Mutants of an Antibody Fv on an ArsR/SmtB Family Transcription Factor

The surface covered by this binder is mostly helical, with nonpolar patches, a few polar side chains, and loops at its edge that carry a tryptophan and a histidine. It belongs to the target, a metalloregulator ArsR/SmtB family transcription factor from Rhizobiaceae; proteins of this family typically repress genes until a metal ion releases them from DNA. The binder is an antibody Fv, made of a VH and a VL domain. All structures and binding outcomes here are computed, and none has been measured at the bench.

Target sequence: MRDDPGSVFNEPALFLQALANGRRLHVLTLLNQAEWDVTSLAAAVGLSQSALSQHLAKLKAAGLVTIRREAQTIWYRCNSKAVNDILMLLALKFHVPADTSEAA
Starting design, VH and VL: VH: DVKLVESGGGLVKLGGSLKLSCAASGFHPYYYNMSWVRQTPEKRLELVAVIRYLRGTKYYPDTVKGRFTISRDNAQNTLYLQMSSLKSEDTALYYCARLLEGPQRGFDYWGQGTTLTVSS VL: DVVMTQTPLSLPVSLGDQASISCRSSQSVLDSRGNNFLHWYLQKPGQSPKLLIYKASNRASGVPDRFSGSGSGTDFTLKISRVEAEDLGVYFCSQSYTYLPTFGGGTKLEIK

The two are predicted to dock like this:
Amino acid sequence: MRDDPGSVFNEPALFLQALANGRRLHVLTLLNQAEWDVTSLAAAVGLSQSALSQHLAKLKAAGLVTIRREAQTIWYRCNSKAVNDILMLLALKFHVPADTSEAA
Amino acid sequence: DVKLVESGGGLVKLGGSLKLSCAASGFHPYYYNMSWVRQTPEKRLELVAVIRYLRGTKYYPDTVKGRFTISRDNAQNTLYLQMSSLKSEDTALYYCARLLEGPQRGFDYWGQGTTLTVSS
Amino acid sequence: DVVMTQTPLSLPVSLGDQASISCRSSQSVLDSRGNNFLHWYLQKPGQSPKLLIYKASNRASGVPDRFSGSGSGTDFTLKISRVEAEDLGVYFCSQSYTYLPTFGGGTKLEIK
Repeated sequence: MRDDPGSVFNEPALFLQALANGRRLHVLTLLNQAEWDVTSLAAAVGLSQSALSQHLAKLKAAGLVTIRREAQTIWYRCNSKAVNDILMLLALKFHVPADTSEAA
Repeated sequence: DVKLVESGGGLVKLGGSLKLSCAASGFHPYYYNMSWVRQTPEKRLELVAVIRYLRGTKYYPDTVKGRFTISRDNAQNTLYLQMSSLKSEDTALYYCARLLEGPQRGFDYWGQGTTLTVSS
Repeated sequence: DVVMTQTPLSLPVSLGDQASISCRSSQSVLDSRGNNFLHWYLQKPGQSPKLLIYKASNRASGVPDRFSGSGSGTDFTLKISRVEAEDLGVYFCSQSYTYLPTFGGGTKLEIK
């Protein structure tokens, strides 16, 4: 039998694997907002350019980032609605603050 | 669609206090630098507070440091500006504004503003 | 604080004219990677400011190509090649080199 009902989860699992890294979540947070070149993005997330390039390769292979070439610069962007939705869920689940008391 | 709506402005006496609110929709403020920028009666623009994305480091100019506090409520998608020891020079139109991180670090969305008038 | 000085404060024009606005910062806003953290905003009458140019020379989305920015370090210029009625309002330059952005005093573009 080549028909496996569980195979419907193969693509979702690859998507979640691409997101399952603190550095890649940080990268996606920034790329979801604007275009970034590798040098500026590496500085912002606290990585070497080579380490960032490895993460970007994984995101690109998962179809989560696109590129635009302008002269000698490669600009990265993430326009994935699914990534945005996951980030919003993560903010609600894990980053709900302790309530900030107002002065009376 | 990204939308920012300020509220809470009004008339306050010298030395008084007031809290402004900014309701955000179309994005989550936790992931963005958020700020308050005021426009004086002379039409000059002055940033009065920034809260950085994620960990929320806060920045203030000396003109308001110690008197103003920026904060956000991630559960309510709301940004606040708590103001105390108000002076006449604090009279202004207060905008909530989103400040992009990185190479495009500029204010890409602004609300319509809420007016604070400080009377003697 | 980084002081931003704009000239002129008022710029009367006829429709179709060129317009040029100058902005000077009290210290360099150029980072070690070559990014100028200098931006231009347009505030049309009765509206909040809107991003026009970022990083000295890059037009924001939807901004017509008659707007161009130039300069580096401390001296910057905004040019409008042919002024249209929708371009009228107050132009502000701003630096974001630090997390305490500051603004120029504004330049009012108005009809002669």

Residues are numbered sequentially along each chain. In the starting model, VH does most of the work. In CDR-H1, Tyr30 packs on and hydrogen-bonds to target His95, while Tyr31 sits among target Thr29, Leu87 and Ala91. In CDR-H2, Tyr53 reaches target His26, Thr29 and Leu30. In CDR-H3, Glu101 and Pro103 lie against target Trp36. From VL, Arg33 packs on target Thr39. This design is the first baseline. Each mutant is built on the current baseline and replaces it only if it is predicted to bind better.

1. How is the favourability of binding affected by the VH substitutions Y30R and P103L together? In the baseline, Tyr30 packs on and hydrogen-bonds to target His95, and Pro103 packs on target Trp36 and Ser40. Predicted binding goes down, by a large margin, and the baseline stays. The model finds no reliable placement for Arg30 or Leu103. Losing the aromatic ring at position 30 probably contributes, but the pair cannot be separated.

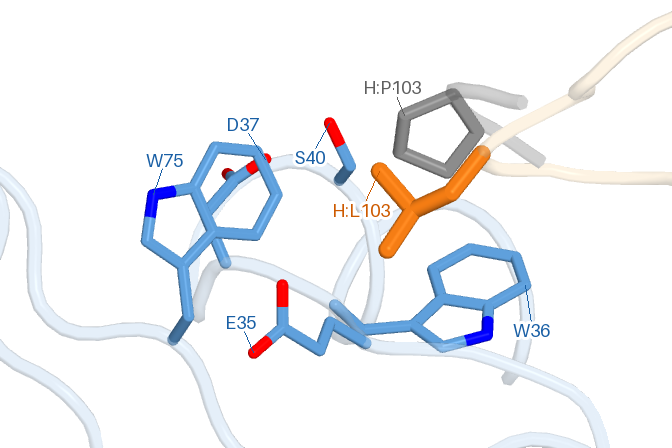
Close-up of VH P103L laid onto the earlier design's pose, near target Trp36, Ser40 and Trp75, with the old side chain gray, the new one orange and the target's residues blue. Dashes in these pictures mark polar contacts in a single prediction; the description keeps to bonds found in a majority of the models.

2. Does the VH Y31H mutant gain or lose affinity compared with the baseline? Tyr31 packs on target Thr29, Leu87 and Ala91, its side chain hydrogen-bonds to the backbone of Leu87 and Ala91, and its own backbone hydrogen-bonds to Gln33. The mutant is predicted to lose affinity, so the baseline stays. His31 keeps the backbone bond and the packing on Thr29 and Leu87, but not the contacts with Ala91 or the side-chain hydrogen bonds. The smaller ring, without tyrosine's hydroxyl, probably fills this site less well.

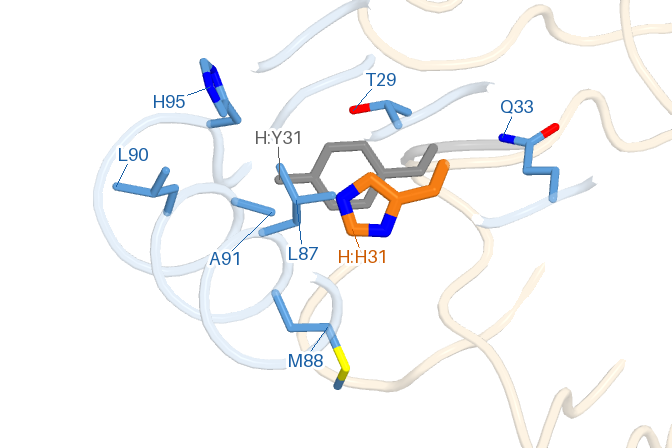
Close-up of VH Y31H, with target Thr29, Gln33, Leu87 and Ala91 among the residues drawn.

3. True or false: relative to the baseline, the VH substitutions Y30N and Y32F together favor binding. Tyr30 makes the His95 contacts described above, and Tyr32 packs on target Gln33. False; the model predicts that they strongly disfavor it, and the baseline stays. Asn30 holds no lasting contact with the target, whereas Phe32 still packs on Gln33. Tyr31 also loses its hydrogen bond to the backbone of Ala91. A likely factor is that asparagine is small and has no ring to lay against His95.

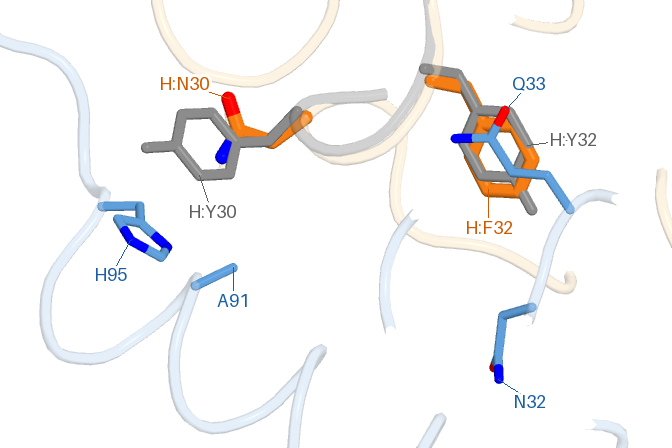
Close-up of VH Y30N and Y32F, with target Asn32, Gln33, Ala91 and His95.

4. Would the mutant with VH Y31I and E101L bind the target less or more avidly than the baseline? Tyr31 has the packing and hydrogen bonds listed in paragraph 2, and Glu101 packs on target Leu30 and Trp36. Far less avidly, according to the prediction, so the baseline stays. Neither new side chain settles into a position the model trusts. Isoleucine cannot supply tyrosine's side-chain hydrogen bonds, a plausible part of the loss, but the share due to E101L is unknown.

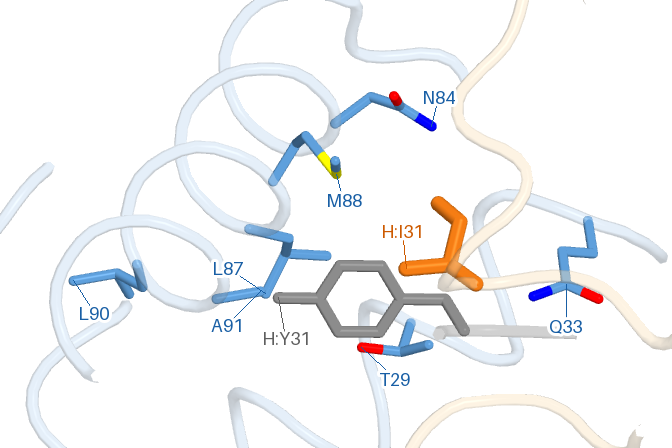
Close-up of VH Y31I in the mutant that also carries E101L, with target Thr29, Gln33, Leu87 and Ala91 among the residues drawn.

5. Do VH Y32D and VL N35L together cost anything in binding? Tyr32 packs on target Gln33, and VL Asn35, in CDR-L1, makes only slight contact with target Ser40. Yes, binding is predicted to worsen, and the baseline stays. Asp32 still packs on Gln33 and Leu35 still grazes Ser40, but VL Arg33 loses its packing on Thr39. A small, charged aspartate offers less surface than tyrosine, which may matter here, though the pair hides each substitution's share.

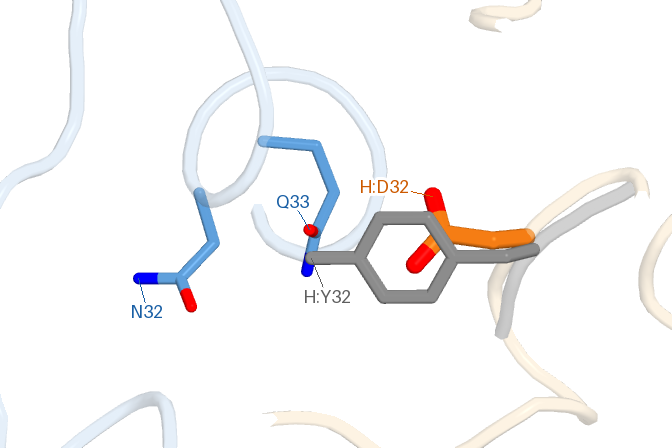
Close-up of VH Y32D, with target Asn32 and Gln33.

6. Should we worry that VH H28N and L54G together might wreck binding? His28, in CDR-H1, packs on target Ala91, and Leu54, in CDR-H2, lightly touches target His26. Yes; binding is predicted to become far worse, and the baseline stays. Asn28 only skims Met88 and Ala91, and Gly54 has no lasting contact. Both changes remove side-chain bulk beside the target, a reasonable but unseparated explanation.

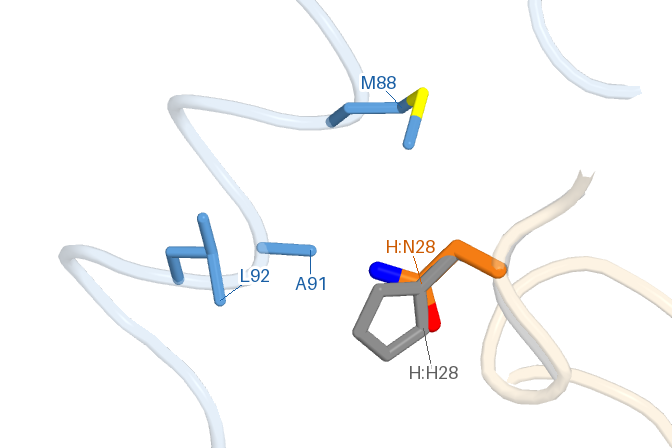
Close-up of VH H28N, with target Met88, Ala91 and Leu92.

7. What happens to the favourability of binding when VH carries Y30M and P103E? Tyr30 packs on and hydrogen-bonds to target His95; Pro103 packs on Trp36 and Ser40. It goes down, with a large predicted loss, and the baseline stays. Met30 packs on Ala91 instead of His95, while Glu103 leaves Trp36 and makes only faint contact with Ser40. Methionine is nonpolar but not aromatic, and glutamate puts a charge where proline met a tryptophan; either could contribute.

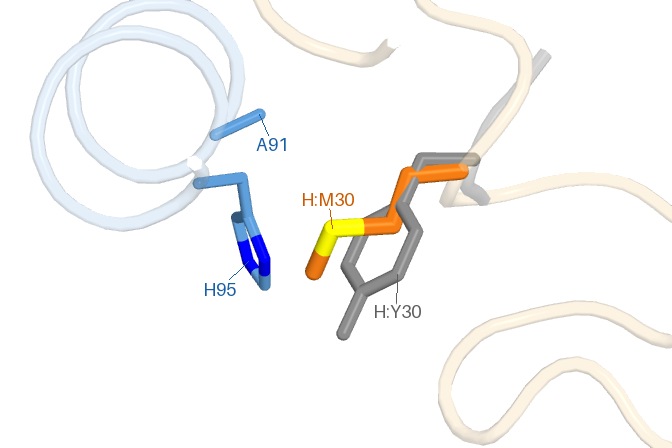
Close-up of VH Y30M, with target Ala91 and His95.

8. Does the mutant with VH L54G and R55E gain or lose affinity compared with the baseline? Leu54 touches target His26 lightly, and its CDR-H2 neighbor Arg55 has no steady contact. It is predicted to lose affinity, and the baseline stays. Neither Gly54 nor Glu55 holds a contact, although His28 now packs on target Leu92. Glycine removes the nonpolar side chain near His26, and R55E reverses a charge; the model does not show which matters more.

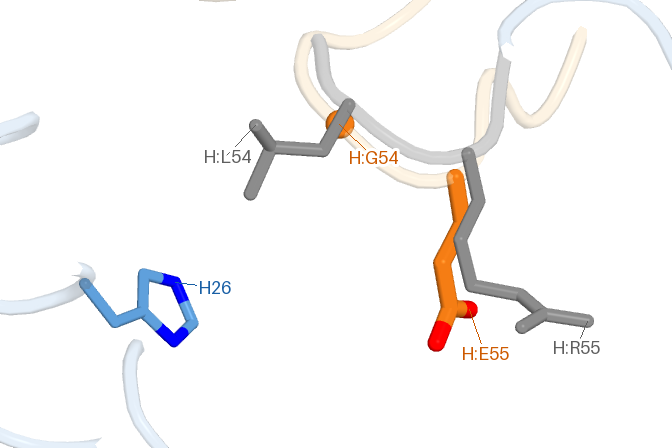
Close-up of VH L54G and R55E, with target His26.

9. True or false: VH Y31I, alone this time, favors binding relative to the baseline. Tyr31 still has its packing on Thr29, Leu87 and Ala91 and its hydrogen bonds. False; it is predicted to disfavor binding strongly, and the baseline stays. Ile31 keeps only the backbone hydrogen bond to Gln33. His28 gains packing on Met88, and the backbone of Glu101 gains a hydrogen bond to Gln33, but neither appears to compensate. Isoleucine has neither a ring nor a polar group, the likely reason for the loss.

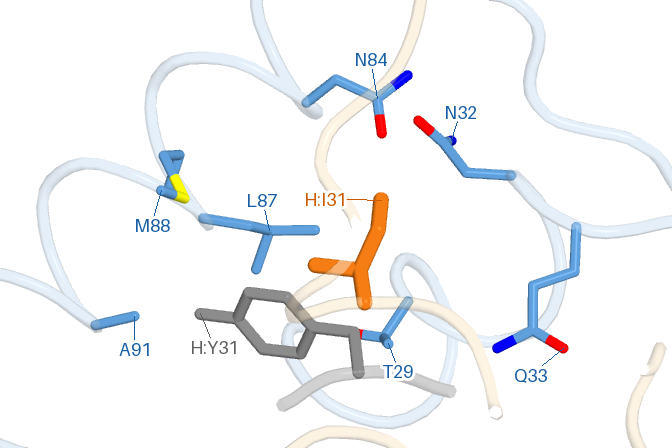
Close-up of VH Y31I as a single substitution, with target Thr29, Gln33, Leu87, Met88 and Ala91 among the residues drawn.

10. Is the mutant with VH Y32T and G102F expected to bind more or less avidly than the baseline? Tyr32 packs on target Gln33, and Gly102, in CDR-H3, just brushes target Trp36. Far less avidly, by prediction, so the baseline stays. The model cannot place Thr32 or Phe102 with confidence. Threonine is much smaller than tyrosine and phenylalanine much larger than glycine, so a poor fit at either position is possible.

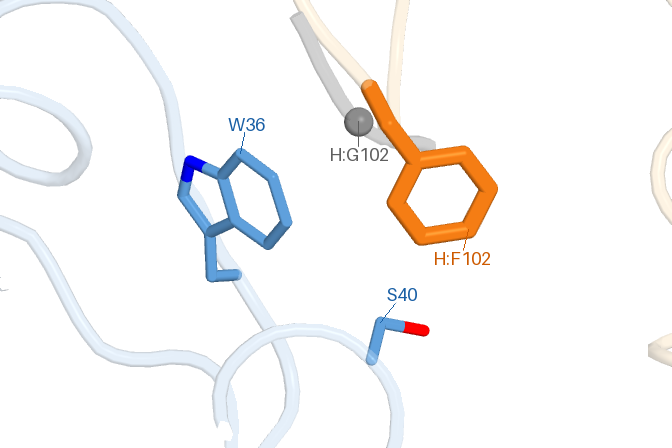
Close-up of VH G102F, with target Trp36 and Ser40.

11. Is there a binding cost to VH Y31I combined with E101Q? Tyr31 makes the contacts already described, and Glu101 packs on target Leu30 and Trp36. Yes, a large one is predicted, and the baseline stays. Both new side chains lack a dependable position. Y31I alone is already predicted to be very costly, which may account for much of this result; the effect of removing Glu101's charge cannot be read from it.

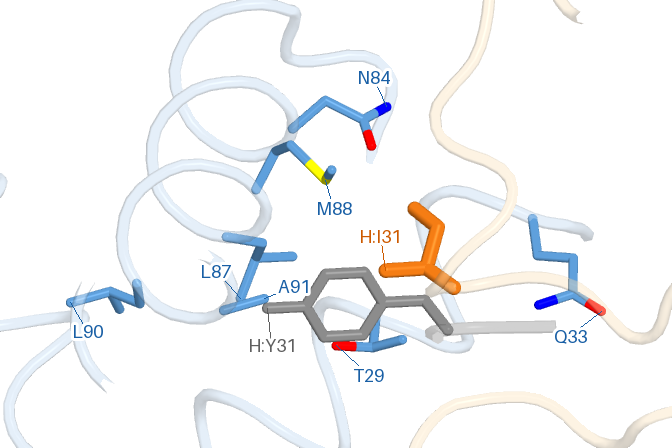
Close-up of VH Y31I in the mutant that also carries E101Q, with target Thr29, Gln33, Leu87 and Ala91 among the residues drawn.

12. Is VL R33F a threat to binding? Arg33, in CDR-L1, packs on target Thr39. Yes, binding is predicted to worsen, and the baseline stays. Phe33 packs on both Thr39 and Ser40, His28 gains packing on Leu92, and Asn74 gains packing on Val96, while Pro103 loses Ser40. On balance these contacts do not explain the loss. Giving up arginine's positive charge for a nonpolar ring beside polar residues is one possible cause.

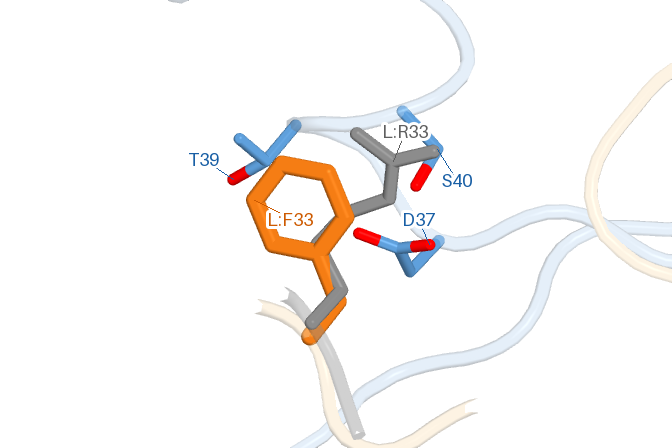
Close-up of VL R33F, with the old binder laid onto the new pose, and target Asp37, Thr39 and Ser40.

13. How does VH P29V change the favourability of binding? Pro29, in CDR-H1, has no steady contact with the target, though it sits next to Tyr30. It goes up, by prediction, and the mutant becomes the new baseline. Val29 makes no steady contact either, so the contacts do not explain the gain. An indirect effect on the shape of the loop is possible, since valine lacks proline's rigid ring.

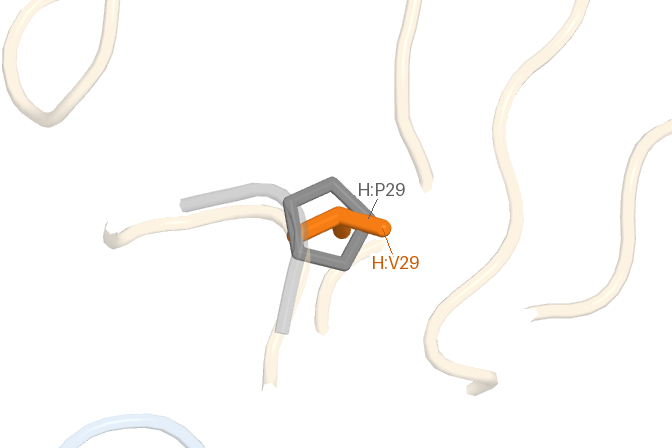
Close-up of VH P29V, where no target residue is close enough to be drawn.

14. Does the mutant with VH R52K and VL Y99E gain or lose affinity compared with the new baseline? Arg52, in CDR-H2, and Tyr99, in CDR-L3, both lack steady contact with the target. Neither; affinity is predicted to be about the same, and the baseline stays. Lys52 and Glu99 make no steady contact either. This fits positions away from the direct interface, and R52K also preserves the positive charge.

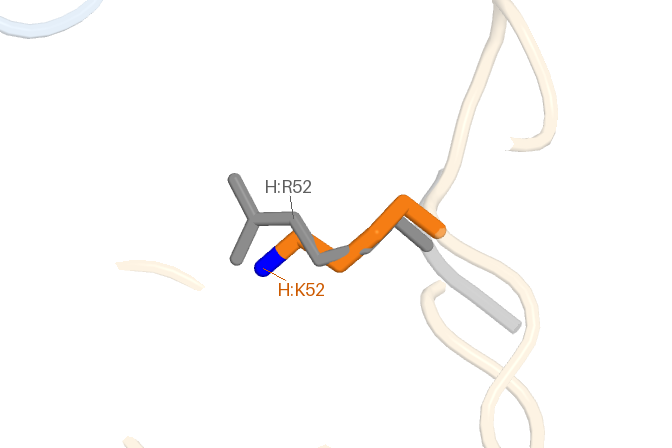
Close-up of VH R52K, where no target residue is close enough to be drawn.

15. True or false: VH Y30G and VL N35Q together favor binding relative to the baseline. In this baseline, Tyr30 packs on target Ala91 and His95 and hydrogen-bonds to His95, while VL Asn35 has no steady contact. False; they are predicted to disfavor it, and the baseline stays. Gly30 only grazes Pro97, and Gln35 grazes Trp75. Tyr53 loses Thr29, Asn74 its hydrogen bond to the backbone of His95, and Ala75 its packing on Val96. Glycine has no side chain to fill the tyrosine's place, the likeliest contributor.

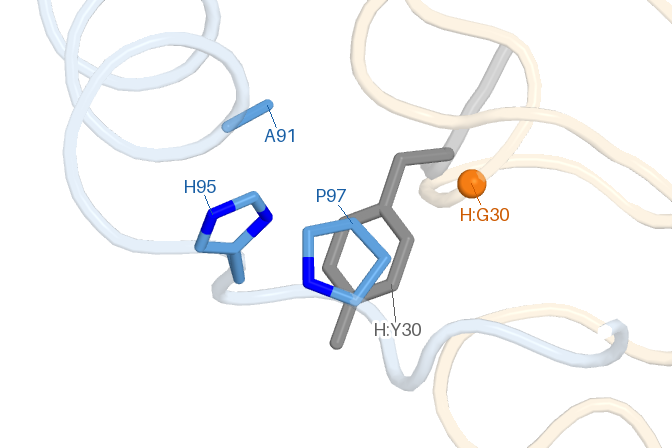
Close-up of VH Y30G, with target Ala91, His95 and Pro97.

16. Would VH Y30F and G106Y together make binding more or less avid than the baseline? Tyr30 packs on Ala91 and His95 and hydrogen-bonds to His95; Gly106, in CDR-H3, has no steady contact. More avid, the model predicts, and the mutant becomes the baseline. Phe30 still packs on His95 but gives up the hydrogen bond and Ala91, Tyr106 makes no steady contact, and Tyr53 loses Thr29. The contacts therefore do not explain the gain. Phenylalanine does keep the aromatic ring, but G106Y may also contribute.

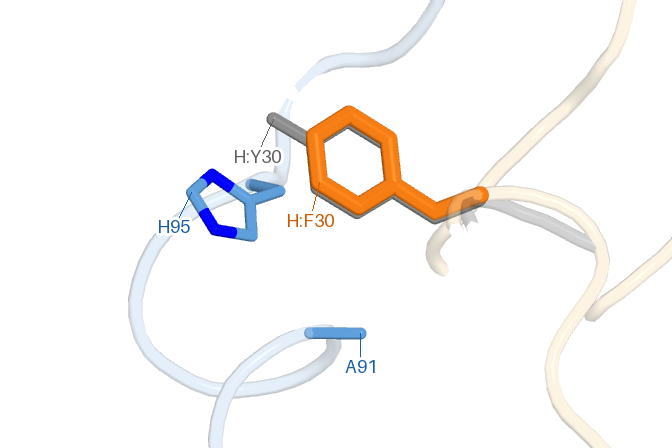
Close-up of VH Y30F, with target Ala91 and His95.

The best design overall is this last baseline, with VH P29V, Y30F and G106Y. It is predicted to bind far better than the starting design.

Final design, VH and VL: VH: DVKLVESGGGLVKLGGSLKLSCAASGFHVFYYNMSWVRQTPEKRLELVAVIRYLRGTKYYPDTVKGRFTISRDNAQNTLYLQMSSLKSEDTALYYCARLLEGPQRYFDYWGQGTTLTVSS VL: DVVMTQTPLSLPVSLGDQASISCRSSQSVLDSRGNNFLHWYLQKPGQSPKLLIYKASNRASGVPDRFSGSGSGTDFTLKISRVEAEDLGVYFCSQSYTYLPTFGGGTKLEIK

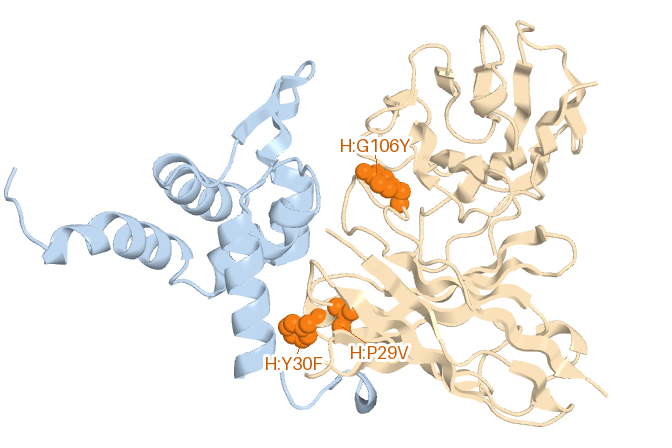
The whole final complex, with the target pale blue, the binder pale orange and the side chains that differ from the start shown as orange spheres.

What does this target want from a binder? The predictions favor a CDR-H1 rich in aromatic residues. Position 31 has the clearest evidence: tyrosine both packs on the helices and hydrogen-bonds to their backbone, and histidine or isoleucine alone is predicted to weaken binding. At position 30, an aromatic ring beside His95 looks best. Phenylalanine appears in a better mutant, while arginine, asparagine, methionine and glycine appear only in worse ones, though always with a second substitution. Tyr32 is best kept for now, since every mutant that changes it is predicted to be worse, but none tests it alone.

Around Trp36, keeping Pro103 is the safer choice; leucine and glutamate there both come in poor pairs. Glu101 remains unresolved, because it changes only alongside Y31I. In CDR-H2, Leu54 seems worth keeping near His26, as both pairs that replace it with glycine are worse. On VL, Arg33 is favored over phenylalanine, even though the latter touches more of the target.

Positions without direct contact still deserve attention: P29V is predicted to help on its own, while R52K and Y99E together change little. The final model also pairs Lys58 with target Asp99 in a salt bridge, a sensible match of charges that no mutant here tests. Above all, the predictions advise against trading the central tyrosine for a smaller or purely nonpolar side chain, and against judging a substitution by its contacts alone.